Mutations in a nanobody modelled against a YlxR domain-containing protein

A phenylalanine set among the glutamates of a helix marked the site studied on this Eubacteriales YlxR domain-containing protein. The site also took in nearby strands and an acidic tail. Structures and changes in binding were all computed, not determined by experiment.

Target sequence: MRSCIGCGAKKPKKELIRIVREPDGSIHPDASGRSNGRGAYLCRDIACLQRCRKTNGLNRAFREQVTSSVYAALEKEFTELNDGPCESD

Starting nanobody: QVQLVESGGGSVQAGGSLRLSCAASGVTAKILKMGWFRQAPGKQREFVAAILSATGSTYYADSVKGRFTITRDNAKNTMYLQMDSLKPEDTAVYYCNAVIKKRKFETREYWGQGTQVTVSS

A model of the two together, with the target as the first chain:
Amino acid sequence: MRSCIGCGAKKPKKELIRIVREPDGSIHPDASGRSNGRGAYLCRDIACLQRCRKTNGLNRAFREQVTSSVYAALEKEFTELNDGPCESD
Amino acid sequence: QVQLVESGGGSVQAGGSLRLSCAASGVTAKILKMGWFRQAPGKQREFVAAILSATGSTYYADSVKGRFTITRDNAKNTMYLQMDSLKPEDTAVYYCNAVIKKRKFETREYWGQGTQVTVSS
Repeated sequence: MRSCIGCGAKKPKKELIRIVREPDGSIHPDASGRSNGRGAYLCRDIACLQRCRKTNGLNRAFREQVTSSVYAALEKEFTELNDGPCESD
Repeated sequence: QVQLVESGGGSVQAGGSLRLSCAASGVTAKILKMGWFRQAPGKQREFVAAILSATGSTYYADSVKGRFTITRDNAKNTMYLQMDSLKPEDTAVYYCNAVIKKRKFETREYWGQGTQVTVSS
């Protein structure tokens, strides 16, 4: 069980997406679960990311400035993870 | 089947340039991220560069910043790595990597066979 940093709900990890800060400083979703680095969890819902953005949730989770452009990039990545074509059976 | 095929490897003298290509075929889903890794003899595979589909953002290992440039042609599902100011330390097998959407919020990784890059003093 992990807490969403957007809405605070506790959910199984499979209902969340991990946002990871890599040692190289990049911040991105970790859909594979294989990235190394500090992580924070969000519901698989862009509304939770948007709430997190409004409250500077990643800034607190990663103890660093997370710029507006990083949050905007994450929103585009969330949309890509949610929408569009998936692999065939 | 998804296949990643690298090309453009070879031998050059230090200070030279090479351009690697990675063509993805058999892809029916969104390619979220493409990148390059390399492995030198006796060393672990290391990250080189990546490009994200959503934003076009690029990322580089510190050892290659300012010398290597990754680009992507989304229409062709092809990615390129321009390698300038090559050093003997860049000698390695270079692997193409792609992260492809499997289902909502789930992905799968695919790897190419690798292409040898050799930089002589």

Residues were numbered sequentially, without an antibody scheme, and all mutations were in the nanobody. Each step was made from and compared with the reference, the best design up to that point.

Step 1. I100->S and K104->R altered CDR3, where I100 had rested against target E87 and K104 against target N82. The pair was computed to be unfavorable. R104 hydrogen-bonded to target N82 and the R44 backbone, but S100 hardly reached E87. Lost packing may have outweighed the new bonds, though either mutation could have been responsible.

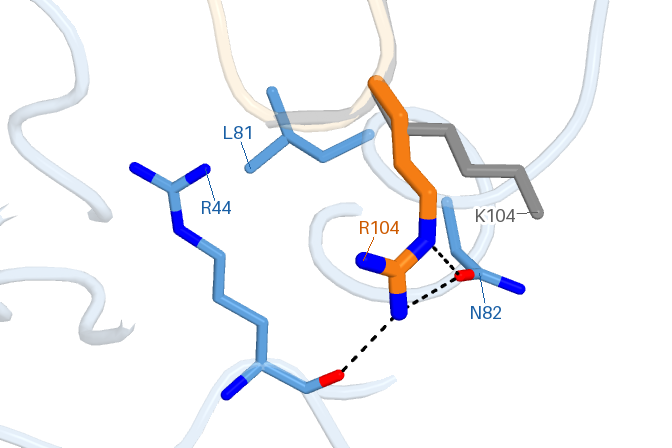
K104->R near target R44, L81 and N82, with the old side chain gray, the new one orange and target residues blue. Throughout, dashed lines are the polar contacts of just the one model drawn; the text goes by what most predictions agree on, which may be fewer bonds.

Step 2. F105->Q was paired with R108->K in CDR3. F105 had nestled among target I17, R44, F78, L81 and N82, while R108 had only grazed target E87. The variant came out far behind in the prediction and could not be placed reliably. Glutamine was probably a poor substitute for an aromatic ring in this largely hydrophobic pocket.

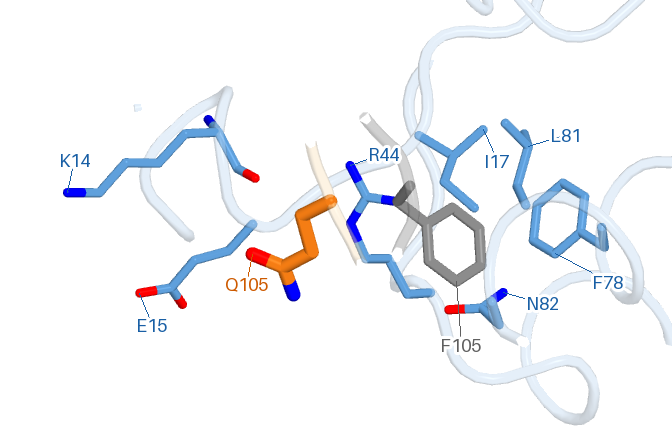
F105->Q with target I17, R44, F78, L81 and N82.

Step 3. L32->H in CDR1 accompanied E109->D in CDR3. L32 had lain against target E80, and E109 had brushed target R34. These mutations were predicted to be beneficial, and the variant became the reference. H32 hydrogen-bonded to target E80 and touched L81, while D109 formed a salt bridge with target R34. Either better-matched polar pairing could have explained the gain.

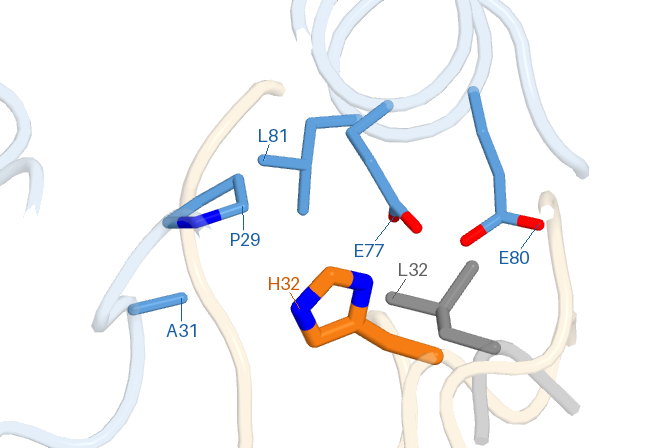
L32->H with target E77, E80 and L81.

Step 4. T55->S and Y59->W changed CDR2. T55 had contacted target A73, K76 and E77, hydrogen-bonding to the last; Y59 had touched target E22 and H28, hydrogen-bonding to the histidine. The pair came out ahead in the prediction and was carried forward. S55 added a backbone hydrogen bond to target E77, and W59 bonded to target E22 while still covering H28. The smaller serine may have sat closer to the helix, and the broad indole may have suited the strand surface.

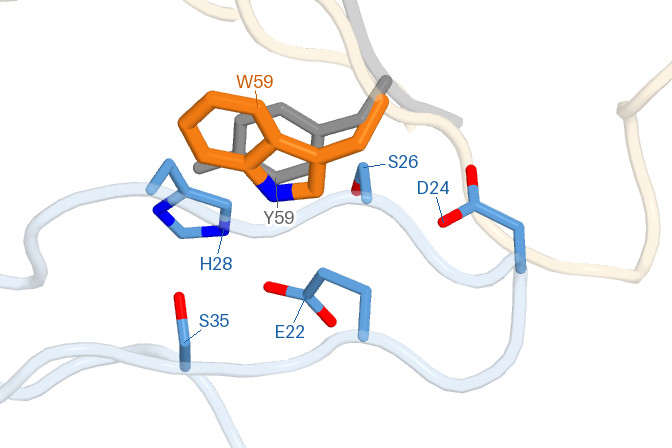
Y59->W with target E22, S26 and H28.

Step 5. S55->H and K104->G replaced the serine beside target A73 and E77 and the lysine against target N82. The combination was expected to hurt badly, and no dependable binding arrangement emerged. Histidine may have crowded the helix, or glycine may have loosened CDR3.

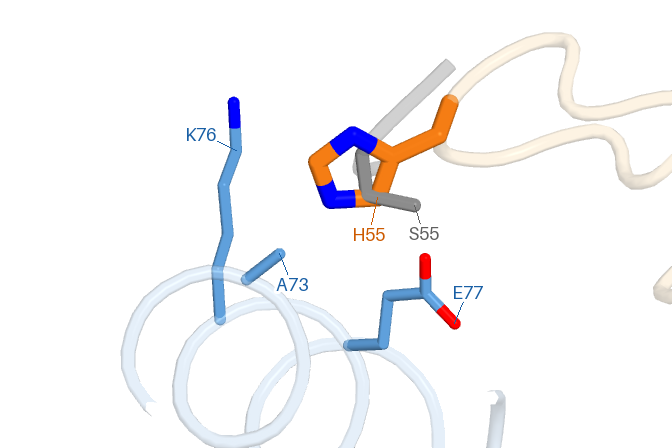
S55->H with target A73, K76 and E77.

Step 6. A29->G removed a CDR1 methyl group that had leaned on target C86 and E87. It was computed to be favorable and was kept. G29 only skimmed the tail, but binder T28 gained a hydrogen bond to the target S88 backbone, and binder K102 a salt bridge with target D89. Extra room or flexibility probably let the tail settle against the nanobody.

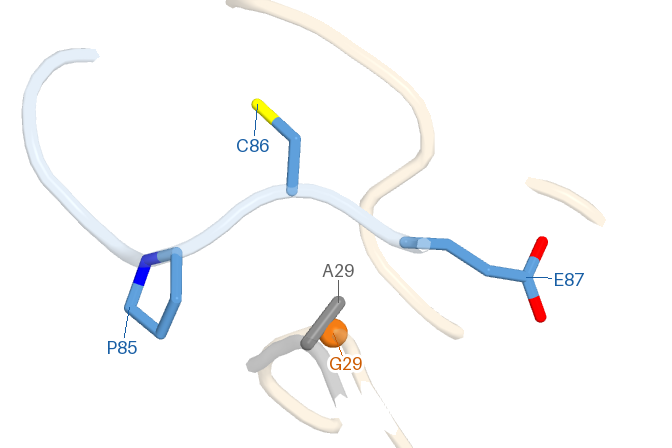
A29->G with target P85, C86 and E87.

Step 7. K104->R, made alone, again replaced the lysine touching target N82. It was predicted to be strongly deleterious. Arginine hydrogen-bonded to target N82 and the R44 backbone, yet binder K30 lost its contacts with target E80 and P85, and binder I100 its packing against target E87. The local bonds apparently came at the expense of the fit along the tail.

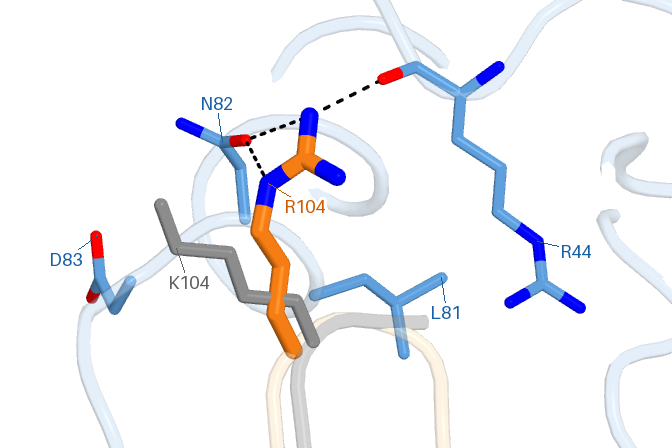
K104->R with target R44, N82 and D83.

Step 8. L52->F and K104->Y put aromatic rings where CDR2 had met target E77 and CDR3 had met target N82. The prediction left this variant well behind. Both rings added contacts, F52 with target H28 and Y104 with target R44. However, the hydrogen bond from binder W59 to target E22 and the salt bridge from binder E106 to target R44 disappeared, suggesting that the bulk displaced other interactions.

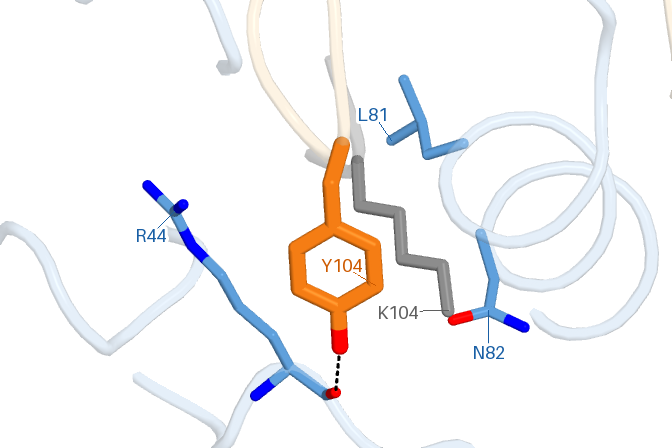
K104->Y with target R44, L81 and N82.

Step 9. K30->I and K101->T exchanged two lysines. K30 had lain along target E80 and P85, and K101 had hydrogen-bonded to the backbone of target E80, L81, N82 and G84. The mutations were computed to be highly unfavorable, leaving the binding mode uncertain. Both removed positive charge near an acidic surface, and threonine was probably too short to cap the helix end as K101 had.

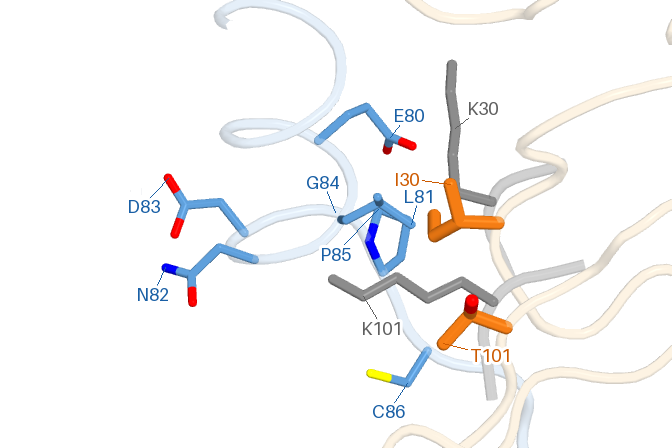
K101->T and K30->I, overlaid on the reference pose, with target E80 through C86.

Step 10. H32->R replaced a histidine that now hydrogen-bonded to target E77 and touched L81. This single mutation was expected to hurt severely, and the modelled complex was unreliable. Despite the nearby glutamates, arginine was probably too long for the space.

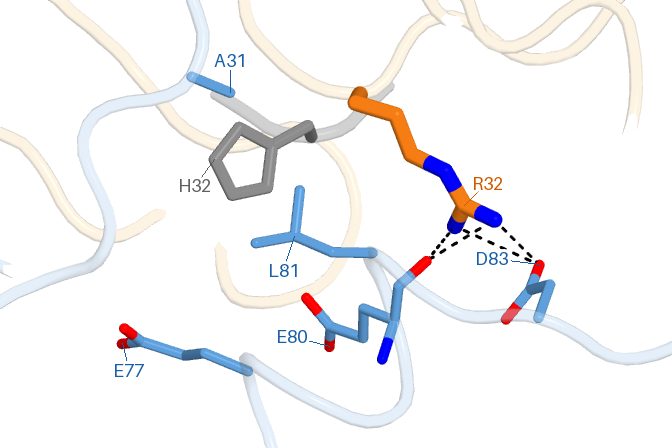
H32->R with target E77, E80 and L81.

Step 11. G56->K added a side chain in CDR2, where glycine had scarcely met target E77. The mutation was predicted to be neutral and was not retained. K56 made no lasting target contact, presumably because it pointed into solvent.

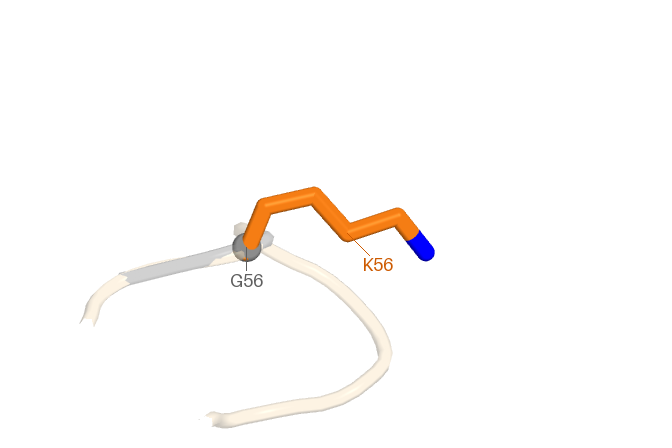
G56->K, with no target residue near enough to be drawn.

Step 12. A54->F was combined with R108->G. A54 had fitted against target K76, E77 and E80, whereas R108 had been marginal to target E87. Together they were predicted to be very deleterious, and no convincing complex resulted. The ring may have collided with the helix, although glycine could also have destabilized CDR3.

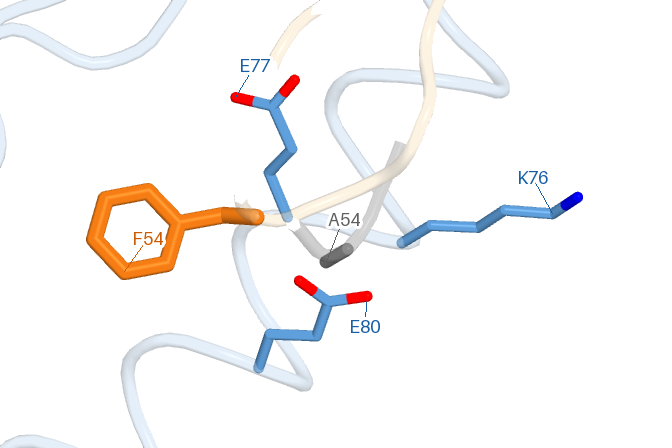
A54->F with target K76, E77 and E80.

Step 13. L52->Q and S53->W altered adjacent CDR2 residues, the first pressed against target E77 and the second just within its reach. The variant fell far behind in the prediction, with its position on the target unresolved. Lost leucine packing and tryptophan's bulk were both plausible causes.

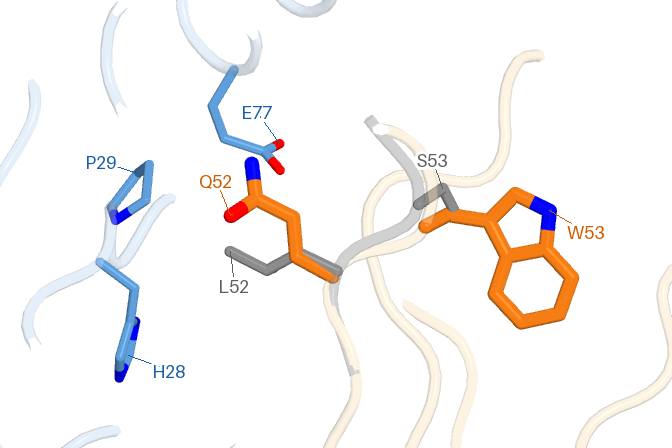
L52->Q and S53->W, overlaid on the reference pose, with target H28, P29 and E77.

Step 14. H32->L and W59->Y restored two starting residues. H32 had engaged target E77 and L81, and W59 target E22 and H28. The reversion was computed to be markedly unfavorable. L32 kept only the L81 contact, and Y59 shifted to target S26. Both hydrogen bonds to glutamates were lost, suggesting that at least one of the replaced rings mattered.

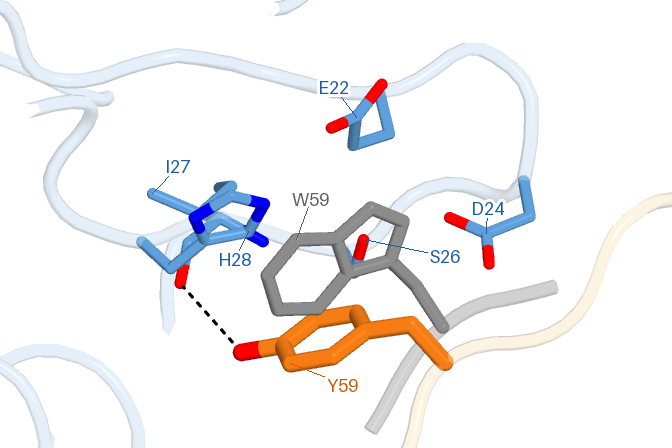
W59->Y with target E22, S26 and H28.

Step 15. S55->N and D109->N replaced the residues that had hydrogen-bonded to target E77 and formed a salt bridge with target R34. The pair was expected to hurt greatly, and its placement was too uncertain to read contacts from. Asparagine could not supply the charge at 109 and may have been too large at 55.

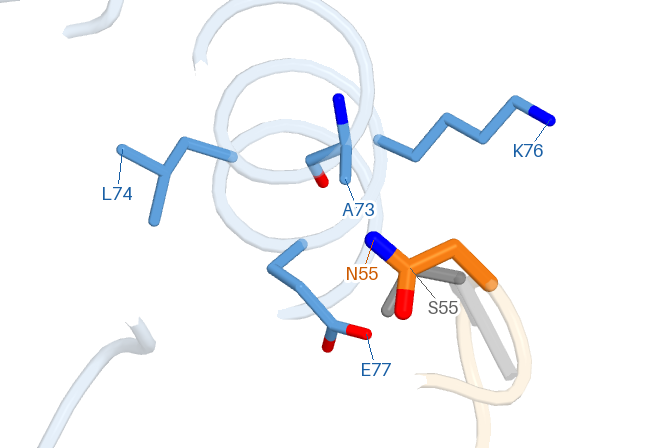
S55->N, overlaid on the reference pose, with target A73, K76 and E77.

Step 16. G56->D and I100->A changed the glycine bordering target E77 and the isoleucine against target E87. They were predicted to be deleterious. D56 found no stable partner, and A100 all but lost E87. As in step 1, shortening I100 was a likely cause, though repulsion of aspartate by the acidic target was not excluded.

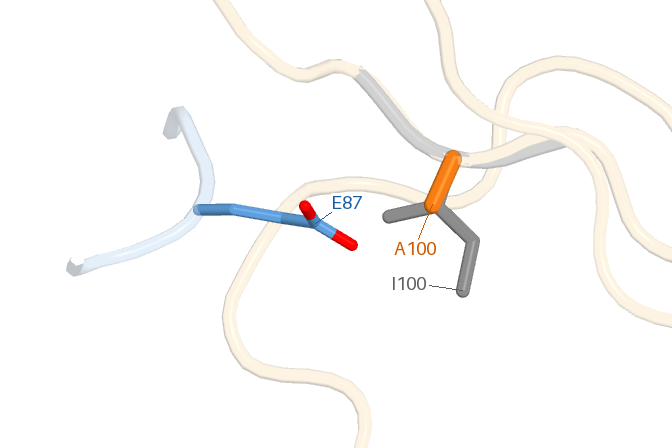
I100->A with target E87.

The best design was the reference from step 6, carrying A29->G, L32->H, T55->S, Y59->W and E109->D. It came out far ahead of the start in the prediction, with a confidently modelled interface.

Final nanobody: QVQLVESGGGSVQAGGSLRLSCAASGVTGKIHKMGWFRQAPGKQREFVAAILSASGSTWYADSVKGRFTITRDNAKNTMYLQMDSLKPEDTAVYYCNAVIKKRKFETRDYWGQGTQVTVSS

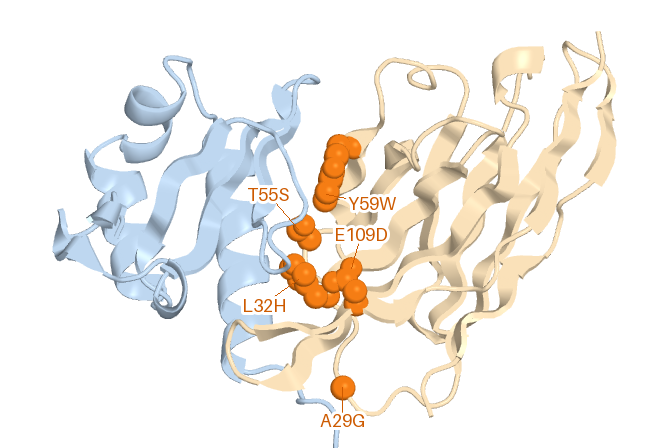
The final complex, with the target pale blue, the binder pale orange and side chains differing from the start as orange spheres.

Overall, the predictions favored a CDR3 with aromatic F105 in the pocket around target F78, a long, positive K101 at the helix end, I100 against target E87 and acidic D109 opposite target R34. Along the target helix they favored compact binder residues, with A54 close in and H32 and S55 hydrogen-bonding to target E77. Binder W59 suited target E22 and H28, and glycine at binder position 29 suited the tail. Only the preferences at 29, 32 and 104 had support from single mutations; the others were inferred from pairs. The predictions argued against bulk at binder positions 52 to 55, arginine at 32 or 104, and removing the charges at 30, 101 or 109. New local contacts were no guarantee of a predicted gain when others were lost across the interface.